# Fitting a nanobody to a DUF3861 protein

An arginine, with its long greasy stalk and positively charged tip, stands among hydrophobic neighbours on a helix of our target, a DUF3861 domain-containing protein from Acidobacteriaceae.

Target sequence: MYQYRITLEGLGALEGSTAVFETENHDDLFVVLGRMAGRLGLSEEETKSFGVGLKLFGEPILKHKDNALLQTMKPAFLEFMKTMKEQIIAQEKAAQEAEAAK

Starting nanobody: QVQLQESGGGLVQAGGSLRLSCAASGRTSSIAFIGWFRQAPGKEREFVATVSARIDIMVYADFVKGRFTLSRDNAKNMVYLQMNSLKPEDTAVYYCGADTISKLFGPFEDYDYWGQGTQVTVSS

Every structure here is predicted, and every verdict on binding is computed from those structures rather than measured. Numbering is sequential along each chain, without an antibody scheme. Mutations always belong to the binder, whose binding loops are CDR1, CDR2 and CDR3.

## Candidate 1

The starting design has no reliable pose, so its contacts are unknown. What happens to predicted affinity with S to L at position 30 (CDR1) and L to F at 104 (CDR3)?

It holds about steady. The larger hydrophobic side chains yield no dependable pose, and the start remains the current lead.

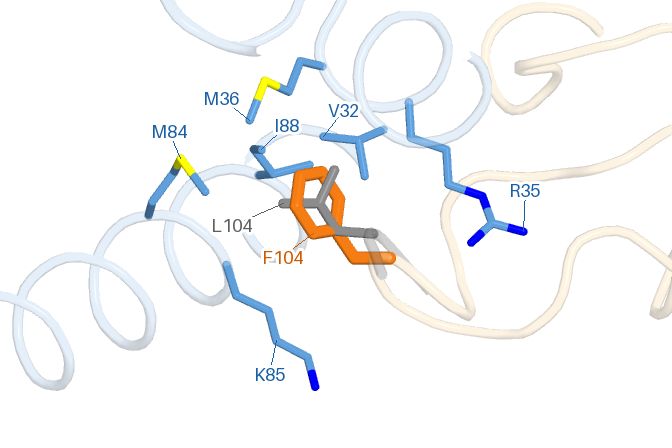
L to F at 104 (old side chain gray, new orange) with target R35, M36 and I88 (blue). Only one of the repeated predictions is pictured each time, with dashes for its possible hydrogen bonds; the text goes by what most predictions agree on, which may be fewer bonds.

## Candidate 2

Do S to A at position 30, A to I at 32, L to G at 104 and G to F at 106 weaken or strengthen the modelled association?

They weaken it. Bulk moves around within CDR1 and CDR3, but no trustworthy contacts explain the loss.

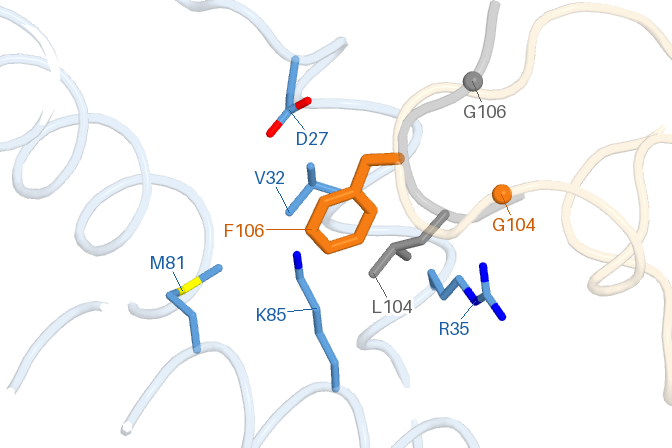
L to G at 104 and G to F at 106 with target D27 and R35, the old binder overlaid on the new pose.

## Candidate 3

How would S to D at position 52, I to P at 57 and V to I at 59 (CDR2), with F to N at 105 (CDR3), change predicted engagement?

They weaken it. Losing hydrophobic surface may matter, though the placement stays uncertain.

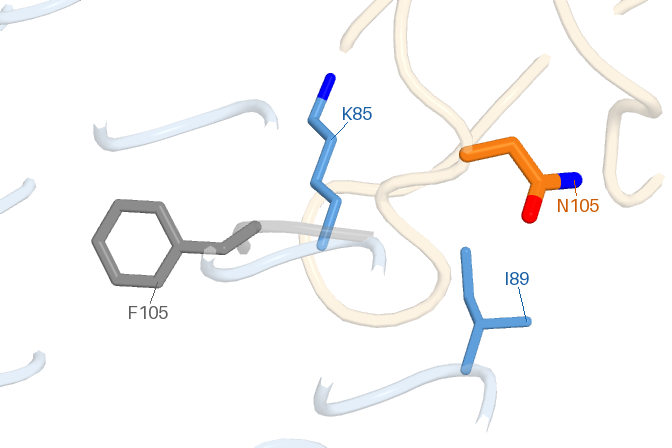
F to N at 105 with target K85 and I89, the old binder overlaid on the new pose.

## Candidate 4

With I to R at position 57 and F to H at 105, is the candidate predicted to bind worse than the current lead?

Yes, it is worse. Both positions become more polar, but without a pose neither can be blamed.

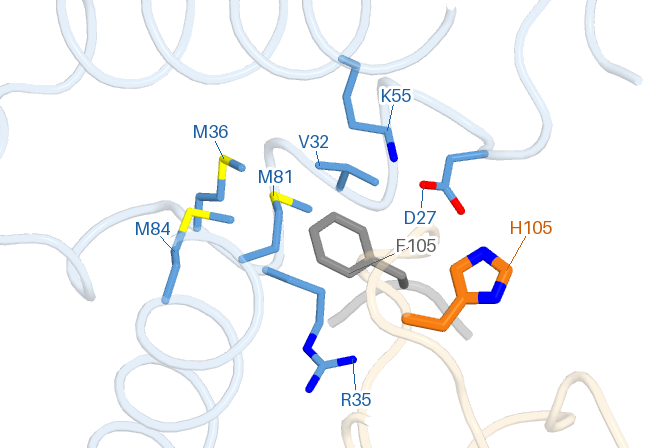
F to H at 105 with target V32, K55 and M81.

## Candidate 5

What happens to computed affinity with F to Y at position 105 and P to Y at 107?

It falls. CDR3 gains hydroxyl groups and loses a rigid proline, with no settled pose to show which matters.

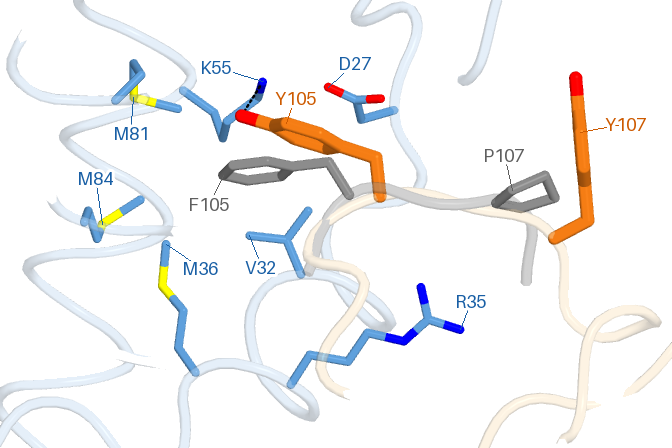
F to Y at 105 and P to Y at 107 with target D27, R35 and M81.

## Candidate 6

Do A to G at position 32, R to N at 54 and K to L at 103 weaken or strengthen the predicted association?

They weaken it. The binder sheds positive charge, but its position remains too uncertain for an explanation.

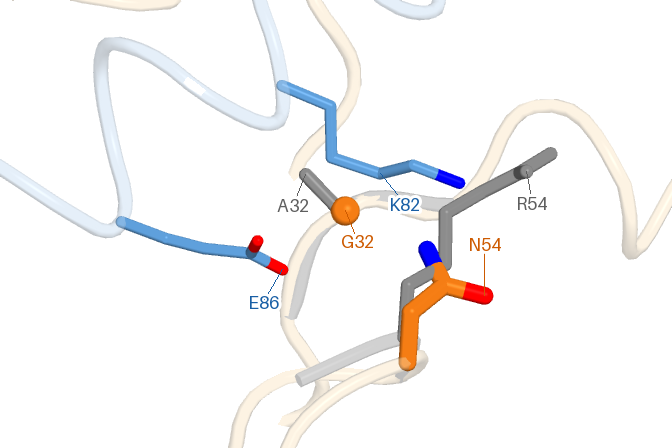
R to N at 54 and A to G at 32 with target K82 and E86, the old binder overlaid on the new pose.

## Candidate 7

How would I to M at position 57 and K to D at 103 change modelled engagement?

They weaken it. A more flexible side chain and a reversed charge leave the pose unresolved, and the cause unknown.

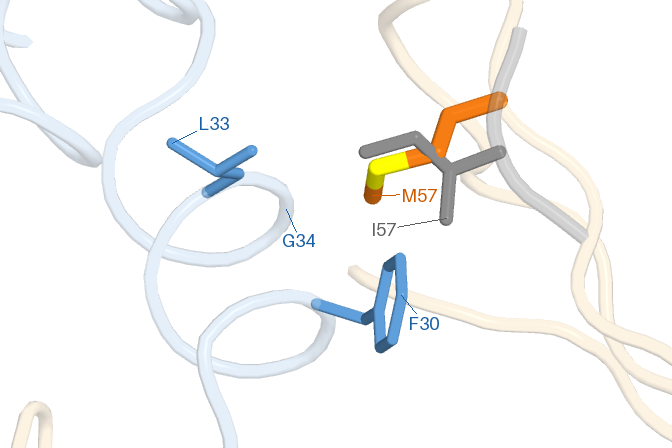
I to M at 57 with target F30, L33 and G34.

## Candidate 8

With F to N at position 33 (CDR1) and I to V at 101 (CDR3), is predicted binding worse than the current lead's?

No, it is better, and this becomes the current lead. A credible pose appears: N33 hydrogen-bonds to the backbone of target V31, while V101 nestles against target R35, R39, I88 and E92. The amide offers a bond that phenylalanine's ring cannot, and valine probably suits the hydrocarbon stalks of those charged residues. Neither mutation is tested alone.

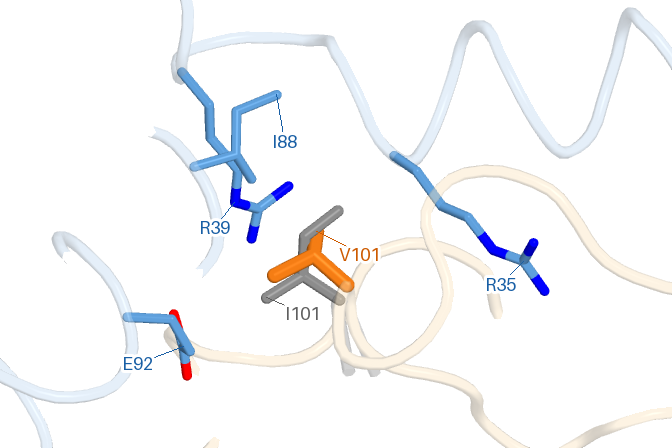
I to V at 101 with target R35, R39, I88 and E92.

## Candidate 9

Binder S29 makes a backbone hydrogen bond to target R39, S30 grazes R39 and E92, D99 forms a salt bridge with R35, and S102 brushes I89. What happens to predicted affinity with S to N at position 29, S to T at 30, D to S at 99 and S to W at 102?

It falls sharply, and the pose dissolves. Removing a charge partner of target R35 is a plausible cause, as is crowding by tryptophan.

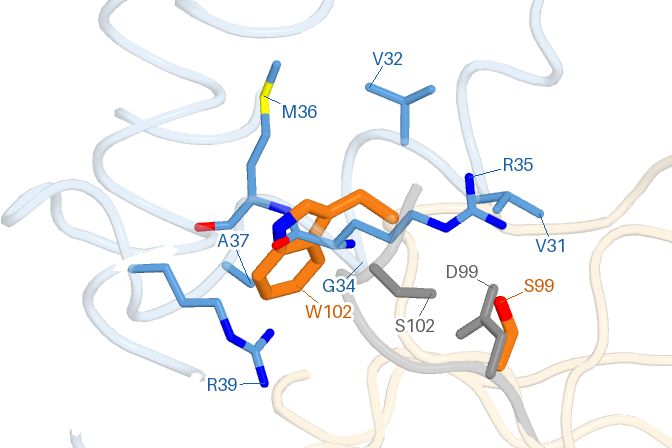
S to W at 102 and D to S at 99, overlaid on the earlier pose with target R35 and R39.

## Candidate 10

In CDR3, P107 skims target Y2 and R35, F108 rests on target V31, and Y111 has no lasting contact. Do P to G at position 107, F to R at 108 and Y to F at 111 weaken or strengthen the modelled association?

They strengthen it greatly, giving a new current lead. R108 forms a salt bridge with target D28, F111 takes over against V31, and G107 makes only light contacts. Binder S30 gains a hydrogen bond to target E92. Binder F105 gains a backbone bond to target R35 and packing on K85, but leaves M36; binder S29 loses its bond to R39. Glycine may let the loop resettle so that a charge meets the acid while a ring still covers the valine.

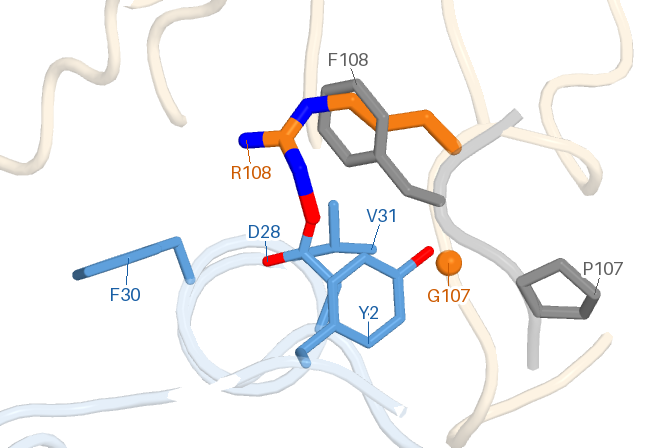
F to R at 108 and P to G at 107 with target Y2, D28 and V31.

## Candidate 11

Binder I55 packs against target A37, E44, T47 and K48, I57 against F30 and L33, and V101 against R35, R39, I88 and E92. How would I to S at position 55, I to A at 57 and V to P at 101 change predicted engagement?

They weaken it severely, leaving no reliable pose. Shorter side chains probably strip CDR2 of its packing, and proline may distort CDR3.

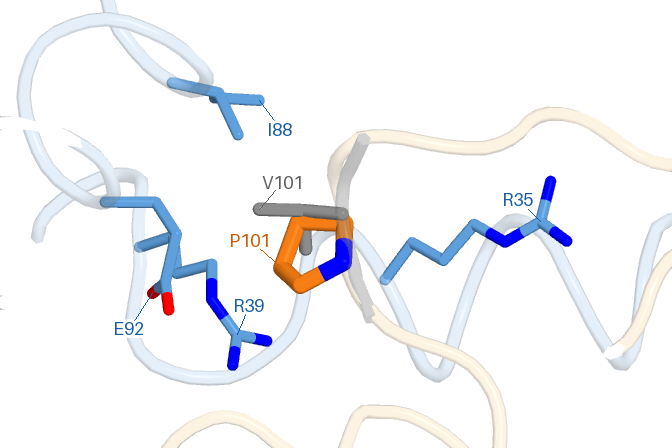
V to P at 101, overlaid on the earlier pose with target R35, R39 and I88.

## Candidate 12

Binder R27 bonds to the backbone of target Q96 and lies against Q96 and E99. N33 holds target V31, S102 brushes I89, and R108 pairs with D28. With R to K at position 27, N to E at 33, S to Q at 102 and R to G at 108, is predicted binding worse?

Yes, far worse, with no dependable pose. Glycine cannot form the salt bridge, and glutamate cannot donate asparagine's hydrogen bond, so either loss could contribute.

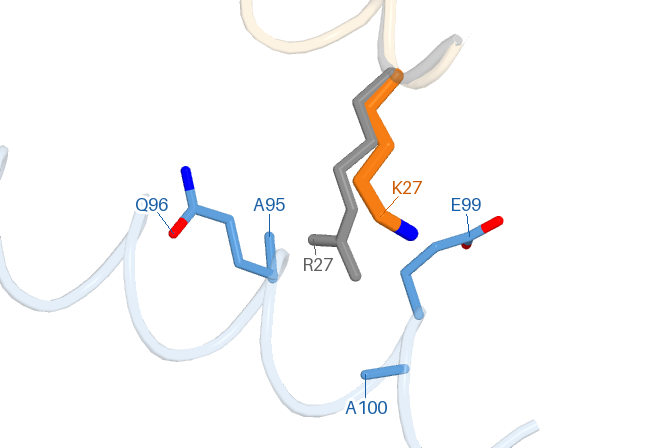
R to K at 27, overlaid on the earlier pose with target Q96 and E99.

## Candidate 13

Binder L104 packs on target R35, K85 and I88 and bonds to R35 through its backbone, while F111 covers V31. What happens to computed affinity with L to T at position 104 and F to Y at 111?

It drops steeply. T104 keeps only target K85, and Y111 scarcely reaches V31. Binder S30 loses target E92 and V101 loses R39, despite new hydrogen bonds from binder S29 and R54. Threonine is probably too short and polar to replace leucine, and tyrosine's hydroxyl may unseat the ring.

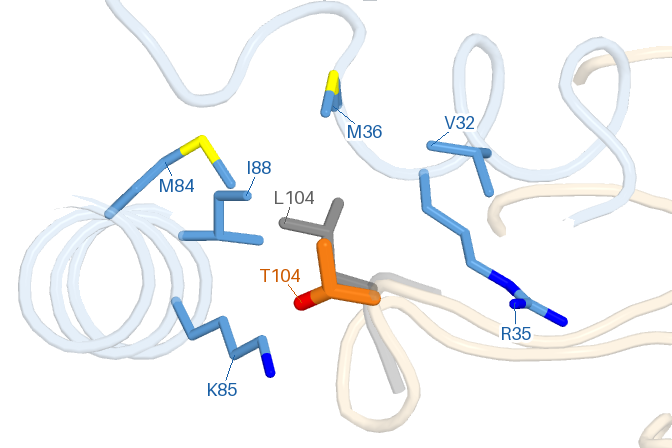
L to T at 104 with target R35, K85 and I88.

## Candidate 14

Binder S29 and I31 graze target R39, N33 bonds to V31, and G107 lightly touches Y2, D28, V31 and R35. Do S to Y at position 29, I to V at 31, N to F at 33 and G to P at 107 weaken or strengthen the predicted association?

They weaken it greatly. Y29 gains a backbone bond to target R39 and packing on E92 and A95, and binder V31 still grazes R39. F33 lies on target V31 and G34 without the hydrogen bond. P107 makes a backbone bond to target R35, but binder F105 and G106 lose theirs to R35 and D27, and L104 leaves K85. The reversions at 33 and 107 probably outweigh any gain.

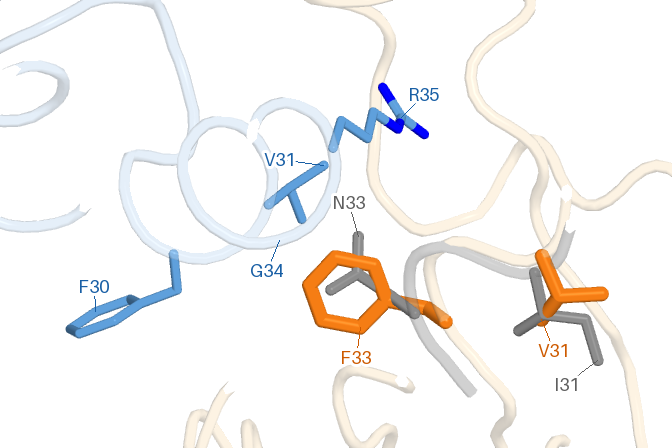
N to F at 33 and I to V at 31 with target V31, G34 and R35.

## Candidate 15

Binder S29 and G107 make light contacts, I55 sits among target A37, E44, T47 and K48, and R108 pairs with D28. How would S to M at position 29, I to Y at 55, G to I at 107 and R to F at 108 change modelled engagement?

They weaken it drastically, and no clear pose survives. The salt bridge is again removed, and tyrosine may overfill isoleucine's place.

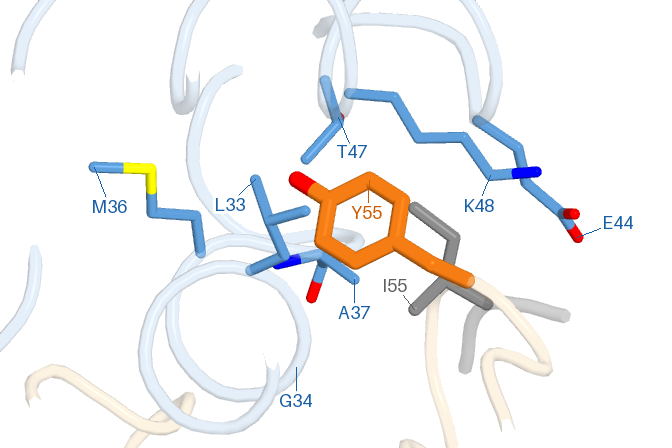
I to Y at 55, overlaid on the earlier pose with target A37, E44, T47 and K48.

## Candidate 16

Binder S30 bonds to target E92, A32 leans on R35, and T100 brushes it. F105 packs among target D27, V32, K55, M81 and K85, with a backbone bond to R35. With S to N at position 30, A to T at 32, T to Q at 100 and F to P at 105, is predicted binding worse?

Yes, much worse, and the pose is lost. Proline is the likeliest suspect, since it removes a well-surrounded ring and constrains the backbone.

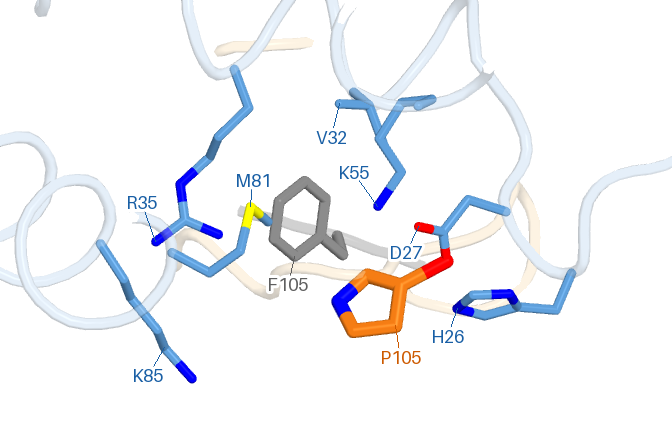
F to P at 105 with target V32, K55 and M81.

## Candidate 17

Binder S29 grazes target R39, A32 leans on R35, S52 skims F30 and G34, and T100 brushes R35. What happens to predicted affinity with S to Y at position 29, A to G at 32, S to A at 52 and T to N at 100?

It rises, making this the current lead. Y29 bonds to target R39 through backbone and side chain, and packs on R39, E92 and A95. G32, A52 and N100 touch only lightly. Binder D99 now packs on target R35 and L104 on M36, although K103 and L104 lose backbone bonds to R35, and R54 stops packing on R39. Tyrosine plausibly helps, but it also appears in candidate 14, as G32 does in candidate 6, so context matters.

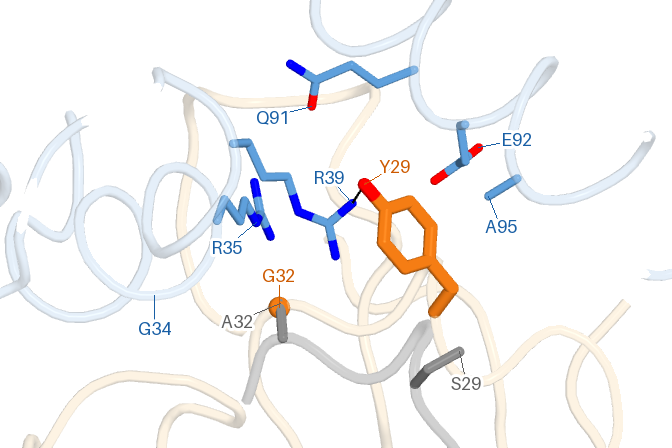
S to Y at 29 and A to G at 32 with target R35, R39 and E92.

## Candidate 18

Binder Y29 holds target R39, E92 and A95, and L104 packs on M36, M84 and I88. K103 grazes target R35 and K85, and F111 grazes V31 and R35. Do Y to F at position 29, K to R at 103, L to Q at 104 and F to P at 111 weaken or strengthen the computed association?

They weaken it greatly. F29 keeps the backbone bond and packs on target E92, A95 and Q96, but loses the side-chain bond to R39. R103 presses against like-charged target R35, Q104 trades hydrophobic partners for a hydrogen bond to K85, and P111 loses steady contact. Binder F105 loses target V32, K55 and its bond to R35. Repulsion and lost packing probably combine.

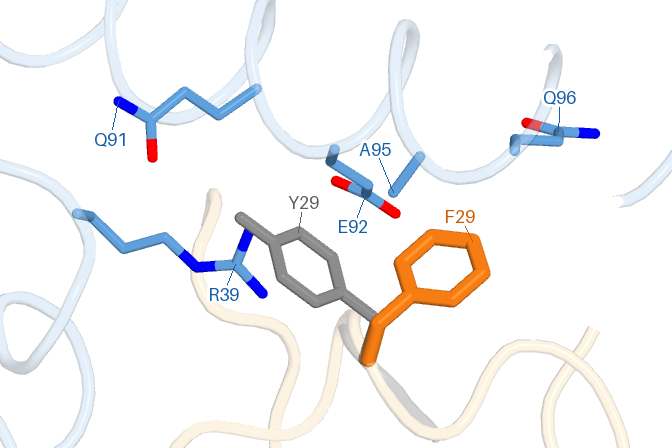
Y to F at 29 with target R39, E92 and A95.

## Candidate 19

Binder Y29 holds target R39, E92 and A95, I57 lies on F30 and L33, and S102 brushes K85 and I89. How would Y to I at position 29, I to Q at 57 and S to F at 102 change predicted engagement?

They weaken it severely, leaving no credible pose. Isoleucine lacks tyrosine's hydroxyl, glutamine probably suits the greasy patch poorly, and phenylalanine may not fit.

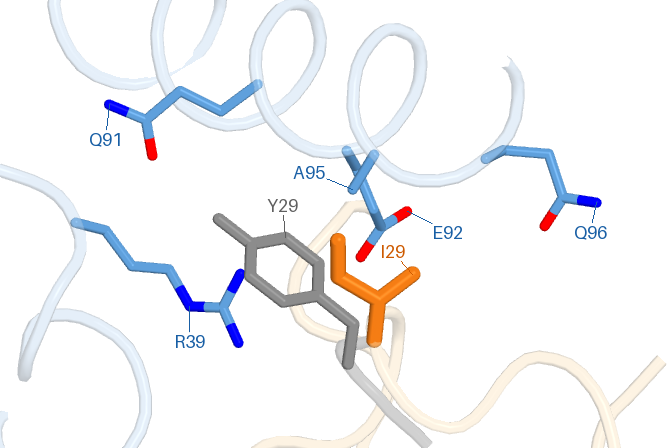
Y to I at 29, overlaid on the earlier pose with target R39, E92 and A95.

## What this target wants

Candidate 17 is the best design overall and also carries the mutations of candidates 8 and 10. Its modelled interface is confident, and its predicted binding is far better than the start's.

Final sequence: QVQLQESGGGLVQAGGSLRLSCAASGRTYSIGNIGWFRQAPGKEREFVATVAARIDIMVYADFVKGRFTLSRDNAKNMVYLQMNSLKPEDTAVYYCGADNVSKLFGGREDFDYWGQGTQVTVSS

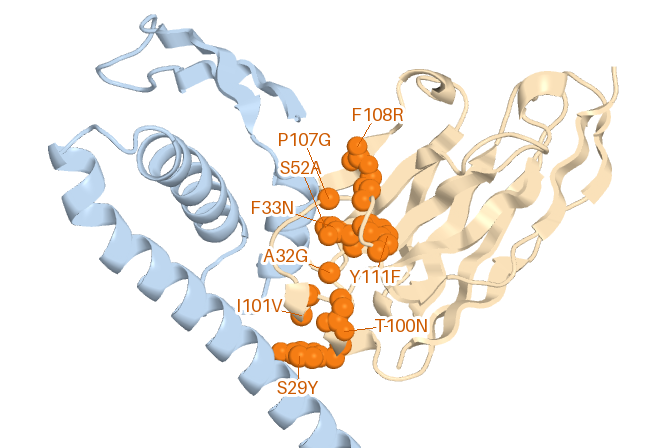
The final complex, with target pale blue, binder pale orange and side chains that differ from the start as orange spheres.

The predictions favor surrounding target R35 with binder acids D99 and D110, a compact V101, and backbone bonds from F105 and G107. Beside these, they favor a flexible CDR3 turn, with G106 bonding to target D27 and D28, R108 pairing with D28, and E109 bonding to Y2.

Hydrophobic side chains supply the packing: L104 against target M36, M84 and I88; F105 against V32, L54 and M81; I55 beside A37 and T47; and I57 and V59 on F30. CDR1 adds hydrogen bonds, from R27 to target Q96, Y29 to R39, S30 to E92 and N33 to the V31 backbone.

The predictions disfavor polar replacements at binder positions 57, 104 and 105, bulk at 102, proline at 101, 105 or 107, losing either salt bridge at 99 or 108, and pressing positive charge against target R35. Because every candidate combines mutations, each of these preferences remains an inference.